Client: The target is a carrier domain-containing protein from Streptomycetaceae: MDVADRVTAVLVRMYRLAPESVLPDVPLYRLHIDSLALEELRLVLEDELRIDLEDVRLTSRSTVRELMDAVCAKTATV

The starting antibody Fv is: VH: QVQLVQSGAEVKKPGASVKVSCKASGYTFTDYNINWVRQAPGQGLEWMGEIILRNGEAYYDEKFQGRVTMTRDTSISTAYMELSRLRSDDTAVYYCARSRDKQDLSFYYWGQGTTVTVSS VL: DIQMTQSPSFLSASVGDRVTITCRASQSIYFVLAWYQQKPEKAPKRLIYKASSLQSGVPSRFSGSGSGTEFTLTISSLQPEDFATYYCQQSYSASITFGQGTKLEIK

The two are predicted to dock like this:
Amino acid sequence: MDVADRVTAVLVRMYRLAPESVLPDVPLYRLHIDSLALEELRLVLEDELRIDLEDVRLTSRSTVRELMDAVCAKTATV
Amino acid sequence: QVQLVQSGAEVKKPGASVKVSCKASGYTFTDYNINWVRQAPGQGLEWMGEIILRNGEAYYDEKFQGRVTMTRDTSISTAYMELSRLRSDDTAVYYCARSRDKQDLSFYYWGQGTTVTVSS
Amino acid sequence: DIQMTQSPSFLSASVGDRVTITCRASQSIYFVLAWYQQKPEKAPKRLIYKASSLQSGVPSRFSGSGSGTEFTLTISSLQPEDFATYYCQQSYSASITFGQGTKLEIK
Repeated sequence: MDVADRVTAVLVRMYRLAPESVLPDVPLYRLHIDSLALEELRLVLEDELRIDLEDVRLTSRSTVRELMDAVCAKTATV
Repeated sequence: QVQLVQSGAEVKKPGASVKVSCKASGYTFTDYNINWVRQAPGQGLEWMGEIILRNGEAYYDEKFQGRVTMTRDTSISTAYMELSRLRSDDTAVYYCARSRDKQDLSFYYWGQGTTVTVSS
Repeated sequence: DIQMTQSPSFLSASVGDRVTITCRASQSIYFVLAWYQQKPEKAPKRLIYKASSLQSGVPSRFSGSGSGTEFTLTISSLQPEDFATYYCQQSYSASITFGQGTKLEIK
């Protein structure tokens, strides 16, 4: 399962989203991921994917694509 | 049953402010969000912005940035939209609508609308 | 902003007619499109969501199709209660936009 599928699965599980609504240019706040929810998401992704997102700049105005790109960049490091 | 009940009609002078309320019932208020949409007489629908009810963060369309404020009071399950420095072309029916339905990002539940008339 | 353009803006038809309304987006919105019916002095009523999904309680004579930039709402056999104004809406991008509307009148 690729990184994008794993992140989508986390989003669907945590926020009860329709998988088909997780589209590239949708802003995270439109998926009802506010600033607090985004901080919770960081922690879950860090734990499940064994990555460090401390220096990643993401806000609720960030798009799904920006989230995916950031996570993908971190999972490419071993 | 999900219900959104809005405050009554308002008549305002140019330069004033108006604050419209939207009281929700039949569901857990903070699990969803409220959008505000207006419709000038004989015109189409215009999205104004969205408030995240869990934390009060609001996101406005650029046309209204600086004039609109969206807030909520979770203790009474009520969302508010305030529009300042009113002009005659702000005369419209203002709707609240719930987002984050199970199916999609569009709006199934709407308030009944609040008519705001701005006249000299 | 993503512009949503409906055609026609005005349509005159008879009970029993098949009616098609088109909505065009200025850029791809994938399937993130809804159709609403609005009668005078009433809030909009959602008919279709996700381009083609029929809202529960909406008659099956209503259907939606399309993806990307071009979408259609079809009423297969027009009924007296279908005379209303119809709007499409995209919620793909941060700024939600509606089509200008299509007024459907009795001939």

Consultant: All structures and binding changes here are computed predictions, not lab measurements.

Client: Numbering each chain sequentially, is Q to G at heavy position 103 an upgrade?

Consultant: No, more of a predicted sidegrade. Neither version of this CDR-H3 residue gives a reliable pose, so there are no contacts to compare. The starting design remains the current lead.

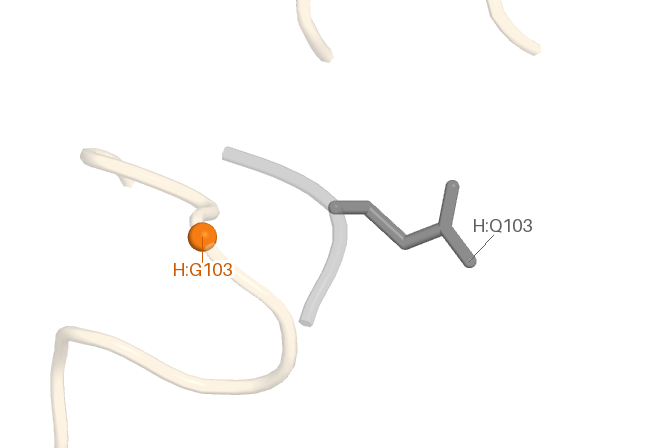
Q to G at heavy position 103, old side chain gray and new orange, with target residues, otherwise blue, too distant to draw. Each close-up shows one of several predicted models, with close polar atoms joined by dashes; the description keeps to bonds found in a majority of the models.

Client: Would S to G at heavy position 99, plus R to G at heavy 100, outcompete the current lead?

Consultant: Yes, plausibly, by a large predicted margin, and both swaps carry forward. A defined pose emerges, though neither glycine holds a target contact. Added flexibility or reduced bulk may let CDR-H3 settle, but the swaps' effects can't be separated.

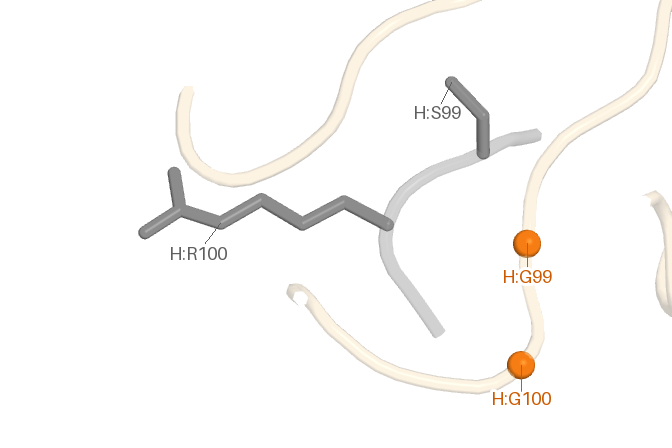
S to G at heavy position 99 and R to G at 100, with no target residue nearby.

Client: Estimate whether R to S at heavy position 54 improves, impairs, or maintains binding.

Consultant: It is predicted to maintain it, so the lead stands. This CDR-H2 arginine salt-bridges target D34 and hydrogen-bonds to target H32's backbone. Serine and neighboring heavy N55 instead hydrogen-bond to D34, which may compensate.

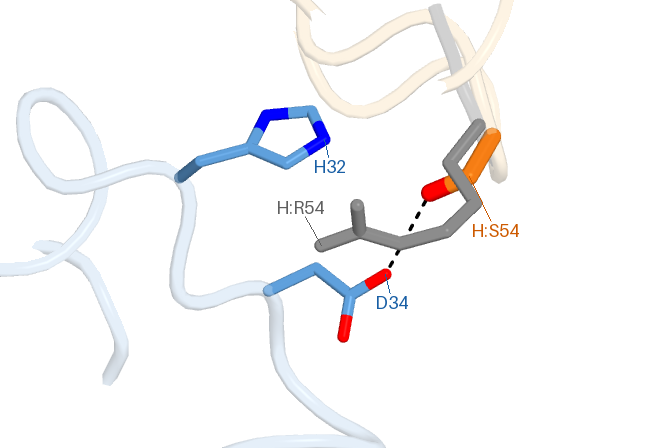
R to S at heavy position 54, beside target H32 and D34.

Client: What's the binding outcome of Y to W at light position 92?

Consultant: A large predicted reduction. This CDR-L3 tyrosine lies against target L23, D25 and V26, hydrogen-bonding to D25 and pairing backbones with V26. With tryptophan the pose becomes uncertain, perhaps because it cannot reproduce the tyrosine's fit and hydroxyl bonding.

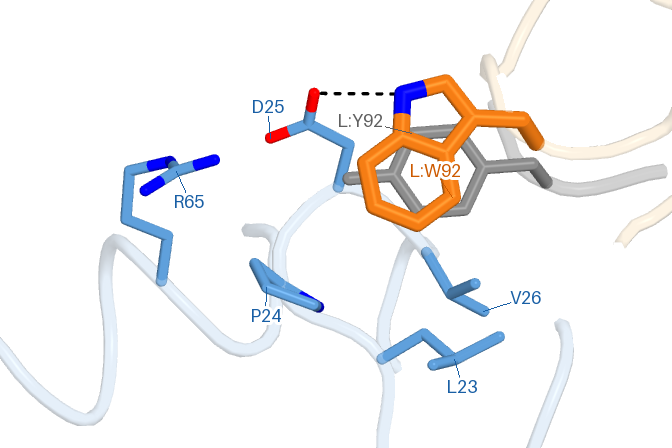
Y to W at light position 92, near target L23, D25 and V26.

Client: Is Y to E at light position 92, with I to V at light 96, an upgrade?

Consultant: No, a large predicted downgrade, leaving no dependable pose. Glutamate removes the ring and might repel target D25, while valine shortens a side chain resting on target R30. Either could be responsible.

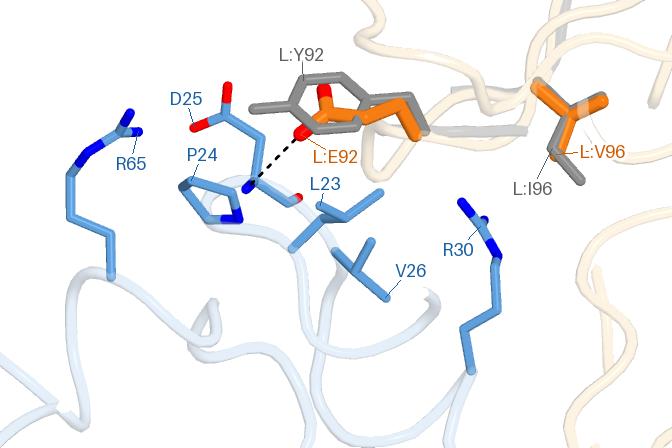
Y to E at light position 92 and I to V at 96, with target D25, V26 and R30.

Client: Would L to P at heavy position 53 outcompete the current lead?

Consultant: Yes, it is predicted to, and it becomes the lead. Leucine has no lasting target contact, and proline only grazes target H32. Around it, heavy T30 and D31 gain backbone hydrogen bonds to H32, and heavy I52 packs against it. Heavy N33's packing and K102's bond there are lost, as is heavy Q103's bond to target R16. Proline's rigidity may favor a better loop arrangement.

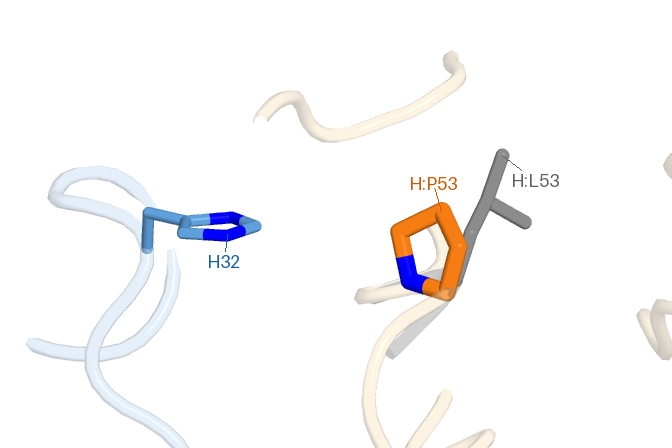
L to P at heavy position 53, beside target H32.

Client: What's your estimate for Y to F at light position 92?

Consultant: It likely impairs predicted binding severely. Phenylalanine still packs against target L23 and D25 and pairs backbones with V26, but the hydrogen bonds to D25 vanish. Heavy Q103's bond to target S21 and light Y30's packing on L23 also go. Since only the hydroxyl is removed, it appears to anchor this region.

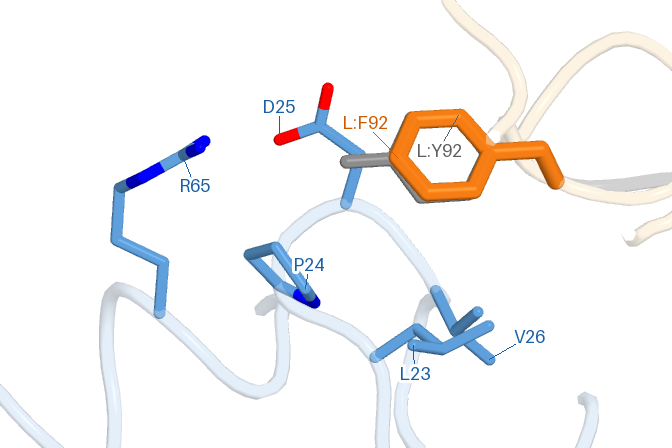
Y to F at light position 92, near target L23, P24, D25 and V26.

Client: What's the outcome of R to Y at heavy position 54 with A to V at light position 94?

Consultant: A large reduction in predicted binding. In the lead, heavy R54 engages target H32 and D34, and light A94's backbone bonds to target Y29 and R30. The variant cannot be placed reliably. Either the ring or the branched valine might crowd its site.

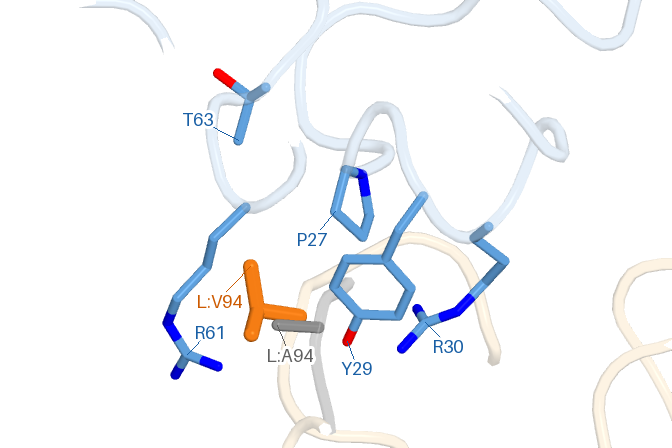
A to V at light position 94, near target Y29 and R30.

Client: Is S to D at light position 91 an upgrade?

Consultant: No, a steep predicted downgrade. Both residues bond to target R30 through their backbone, and aspartate gains no salt bridge. Heavy I52 loses its packing on target H32, while heavy Q103 and L105 lose contacts with target S21. The added charge may be poorly accommodated, shifting the interface.

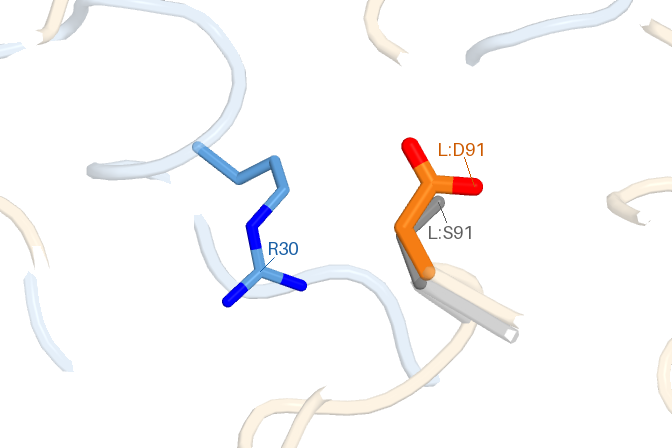
S to D at light position 91, beside target R30.

Client: Would I to F at light position 96 outcompete the current lead?

Consultant: No, it is expected to lose. Both residues rest on target R30, but heavy T30 and D31 lose their bonds to target H32, and heavy N33 its bond to target Y29. New bonds from heavy E50 and K102 apparently don't compensate. The larger ring may displace neighboring loops.

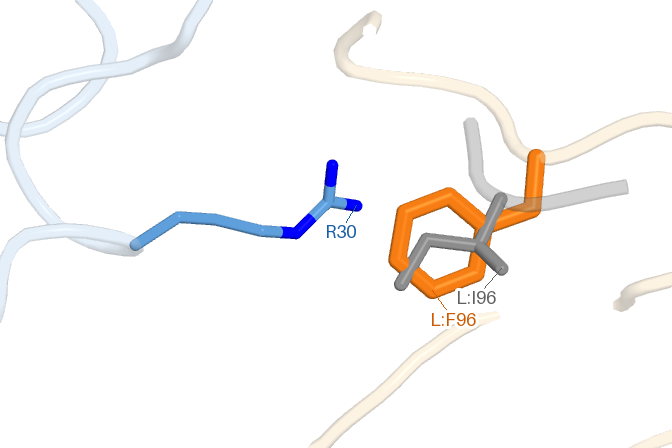
I to F at light position 96, beside target R30.

Client: Estimate the effect of D to P at heavy position 31 with E to D at heavy 50.

Consultant: This step likely impairs predicted binding. Proline keeps the backbone bond to target H32. Aspartate keeps the salt bridge to target R30 and packing on Y29, adding a hydrogen bond there. Bonds to target S60 also appear, but heavy T30 and N33 lose theirs to H32, and N33 to Y29. Those losses may dominate, though neither swap can be singled out.

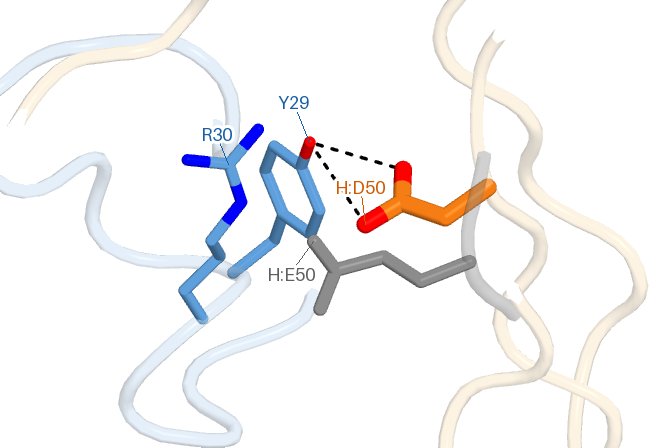
E to D at heavy position 50, with target Y29 and R30.

Client: What's the outcome of D to Q at heavy position 31?

Consultant: No meaningful predicted shift, so the lead is unchanged. This CDR-H1 residue reaches target H32 through its backbone, which glutamine supplies too.

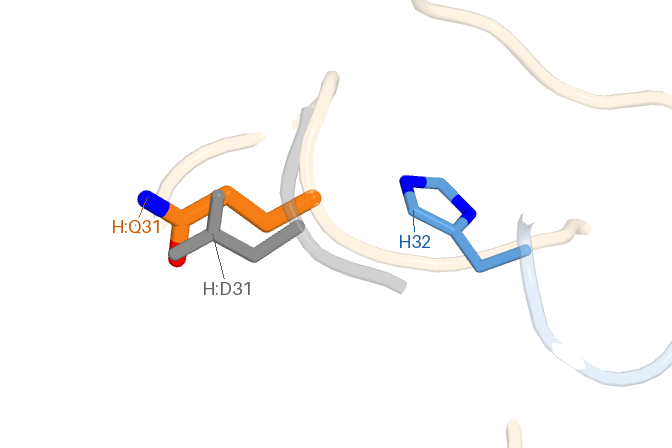
D to Q at heavy position 31, beside target H32.

Client: On the current lead, is Q to G at heavy position 103 an upgrade?

Consultant: Yes, a predicted upgrade, and it carries forward. Glutamine packs against target L17 and makes a backbone bond to S21, whereas glycine merely brushes both. The contacts don't explain the gain, though a less crowded loop might. The same swap is neutral in the starting design, so context matters.

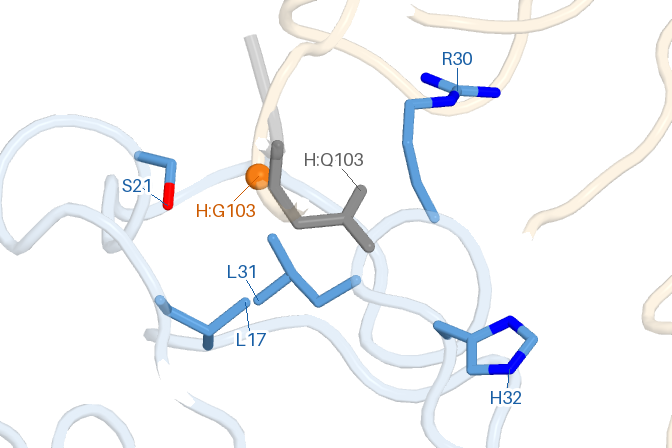
Q to G at heavy position 103, near target L17 and S21.

Client: Would I to L at heavy position 52 outcompete this lead?

Consultant: Plausibly not; they are modelled as evenly matched, and isoleucine stays. Both hydrophobic side chains fit against target Y29, H32 and D34. Heavy L105 gains packing on target V26, perhaps offsetting heavy R54's lost bonds to H32.

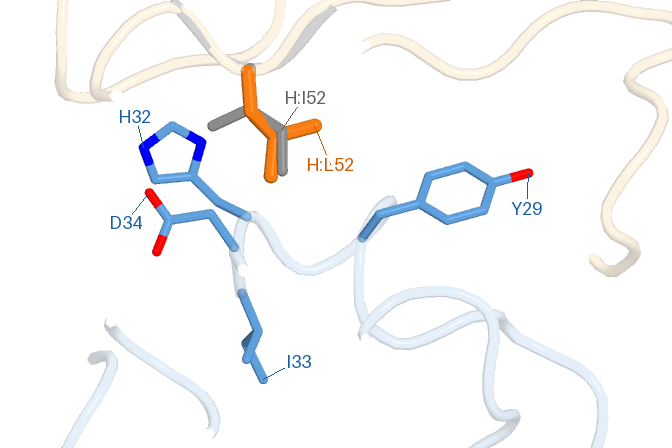
I to L at heavy position 52, with target Y29, H32 and D34.

Client: Estimate the effect of R to N at heavy position 54 with N to T at heavy 55.

Consultant: This step likely maintains predicted binding and isn't kept. Arginine's salt bridge to target D34 and bonds to H32 go, but both new residues hydrogen-bond to D34, and threonine extends the packing to target L36. Neutral donors seem able to replace the charge.

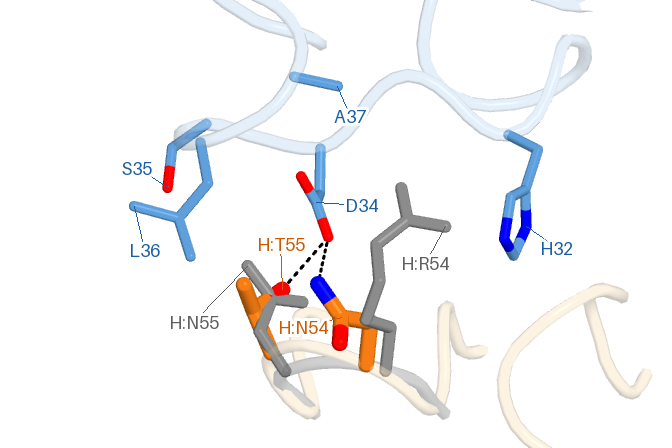
R to N at heavy position 54 and N to T at 55, near target H32, D34 and L36.

Client: What's the binding outcome of G to F at heavy position 103?

Consultant: A predicted reduction. Phenylalanine packs against target L17 and A18, where glycine makes little contact, and light Y92 gains packing on target V26. With glycine ahead of both glutamine and phenylalanine in this pose, small size or backbone freedom seems more valuable than contact.

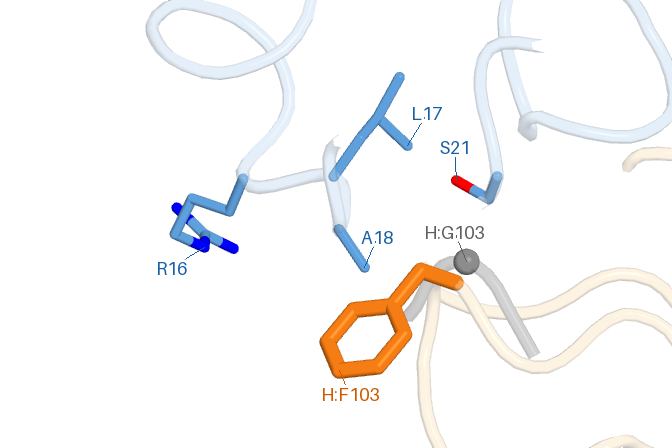
G to F at heavy position 103, near target L17 and A18.

Client: Is Y to Q at heavy position 32 an upgrade?

Consultant: No, a predicted sidegrade, so tyrosine stays. Either residue only skims target H32, suggesting the ring contributes little. Contacts gained elsewhere with target D34 and V26 bring no clear benefit.

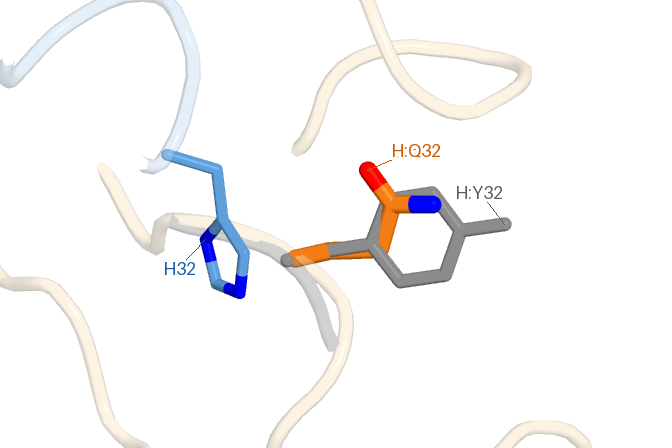
Y to Q at heavy position 32, beside target H32.

Client: Would Y to E at heavy position 59 outcompete the current lead?

Consultant: Plausibly not; the predictions put them level. Glutamate preserves tyrosine's packing on target Y29 and R61 and adds a salt bridge to R61, while heavy E57 bonds to target S60. The cost of taking a charge out of water may cancel those gains.

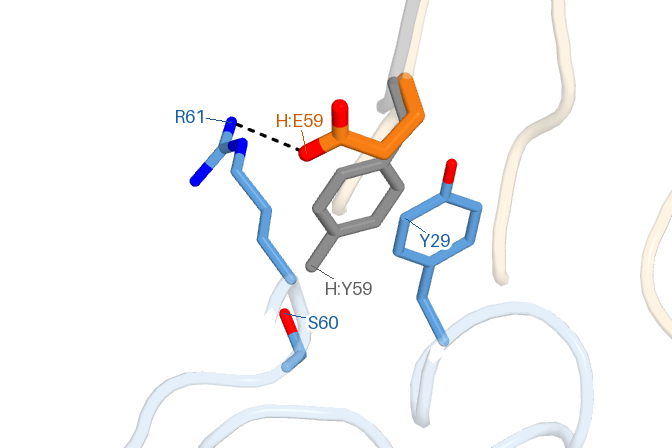
Y to E at heavy position 59, with target Y29, S60 and R61.

Client: Which design comes out best overall?

Consultant: The one with L to P at position 53, S to G at 99, R to G at 100 and Q to G at 103, all heavy. Its interface is confidently modelled, and its predicted binding is far better than the start's: VH: QVQLVQSGAEVKKPGASVKVSCKASGYTFTDYNINWVRQAPGQGLEWMGEIIPRNGEAYYDEKFQGRVTMTRDTSISTAYMELSRLRSDDTAVYYCARGGDKGDLSFYYWGQGTTVTVSS VL: DIQMTQSPSFLSASVGDRVTITCRASQSIYFVLAWYQQKPEKAPKRLIYKASSLQSGVPSRFSGSGSGTEFTLTISSLQPEDFATYYCQQSYSASITFGQGTKLEIK

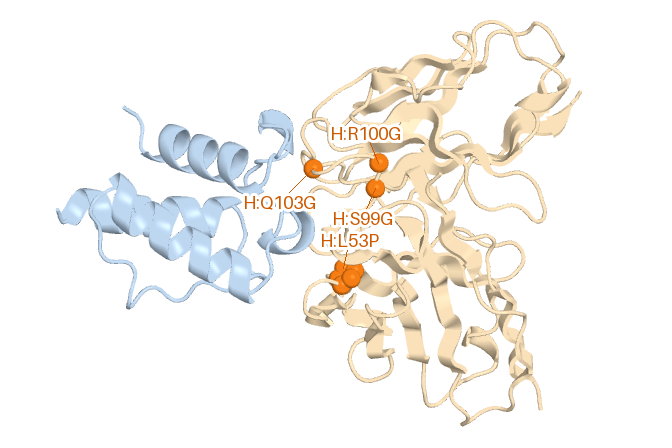
The final complex, target pale blue and binder pale orange, with changed side chains as orange spheres.

Client: What does this target want from a binder?

Consultant: The predictions favor surrounding target Y29, R30, H32 and D34. R30 takes a salt bridge from heavy E50, hydrophobic packing from heavy L105 and light I96, and backbone bonds from light S91, S93 and A94. H32 takes hydrogen bonds from heavy T30, D31 and N33. Heavy 52 suits an aliphatic side chain against Y29 and H32, and heavy 54 suits arginine or a small polar donor for D34. Light 92 calls for tyrosine, with its hydroxyl available to target D25.

They also favor proline at heavy 53 and glycines at heavy 99, 100 and 103, probably for loop shape. They disfavor replacing light Y92, aspartate at light 91, and phenylalanine at light 96 or heavy 103, even where local contacts survive or grow.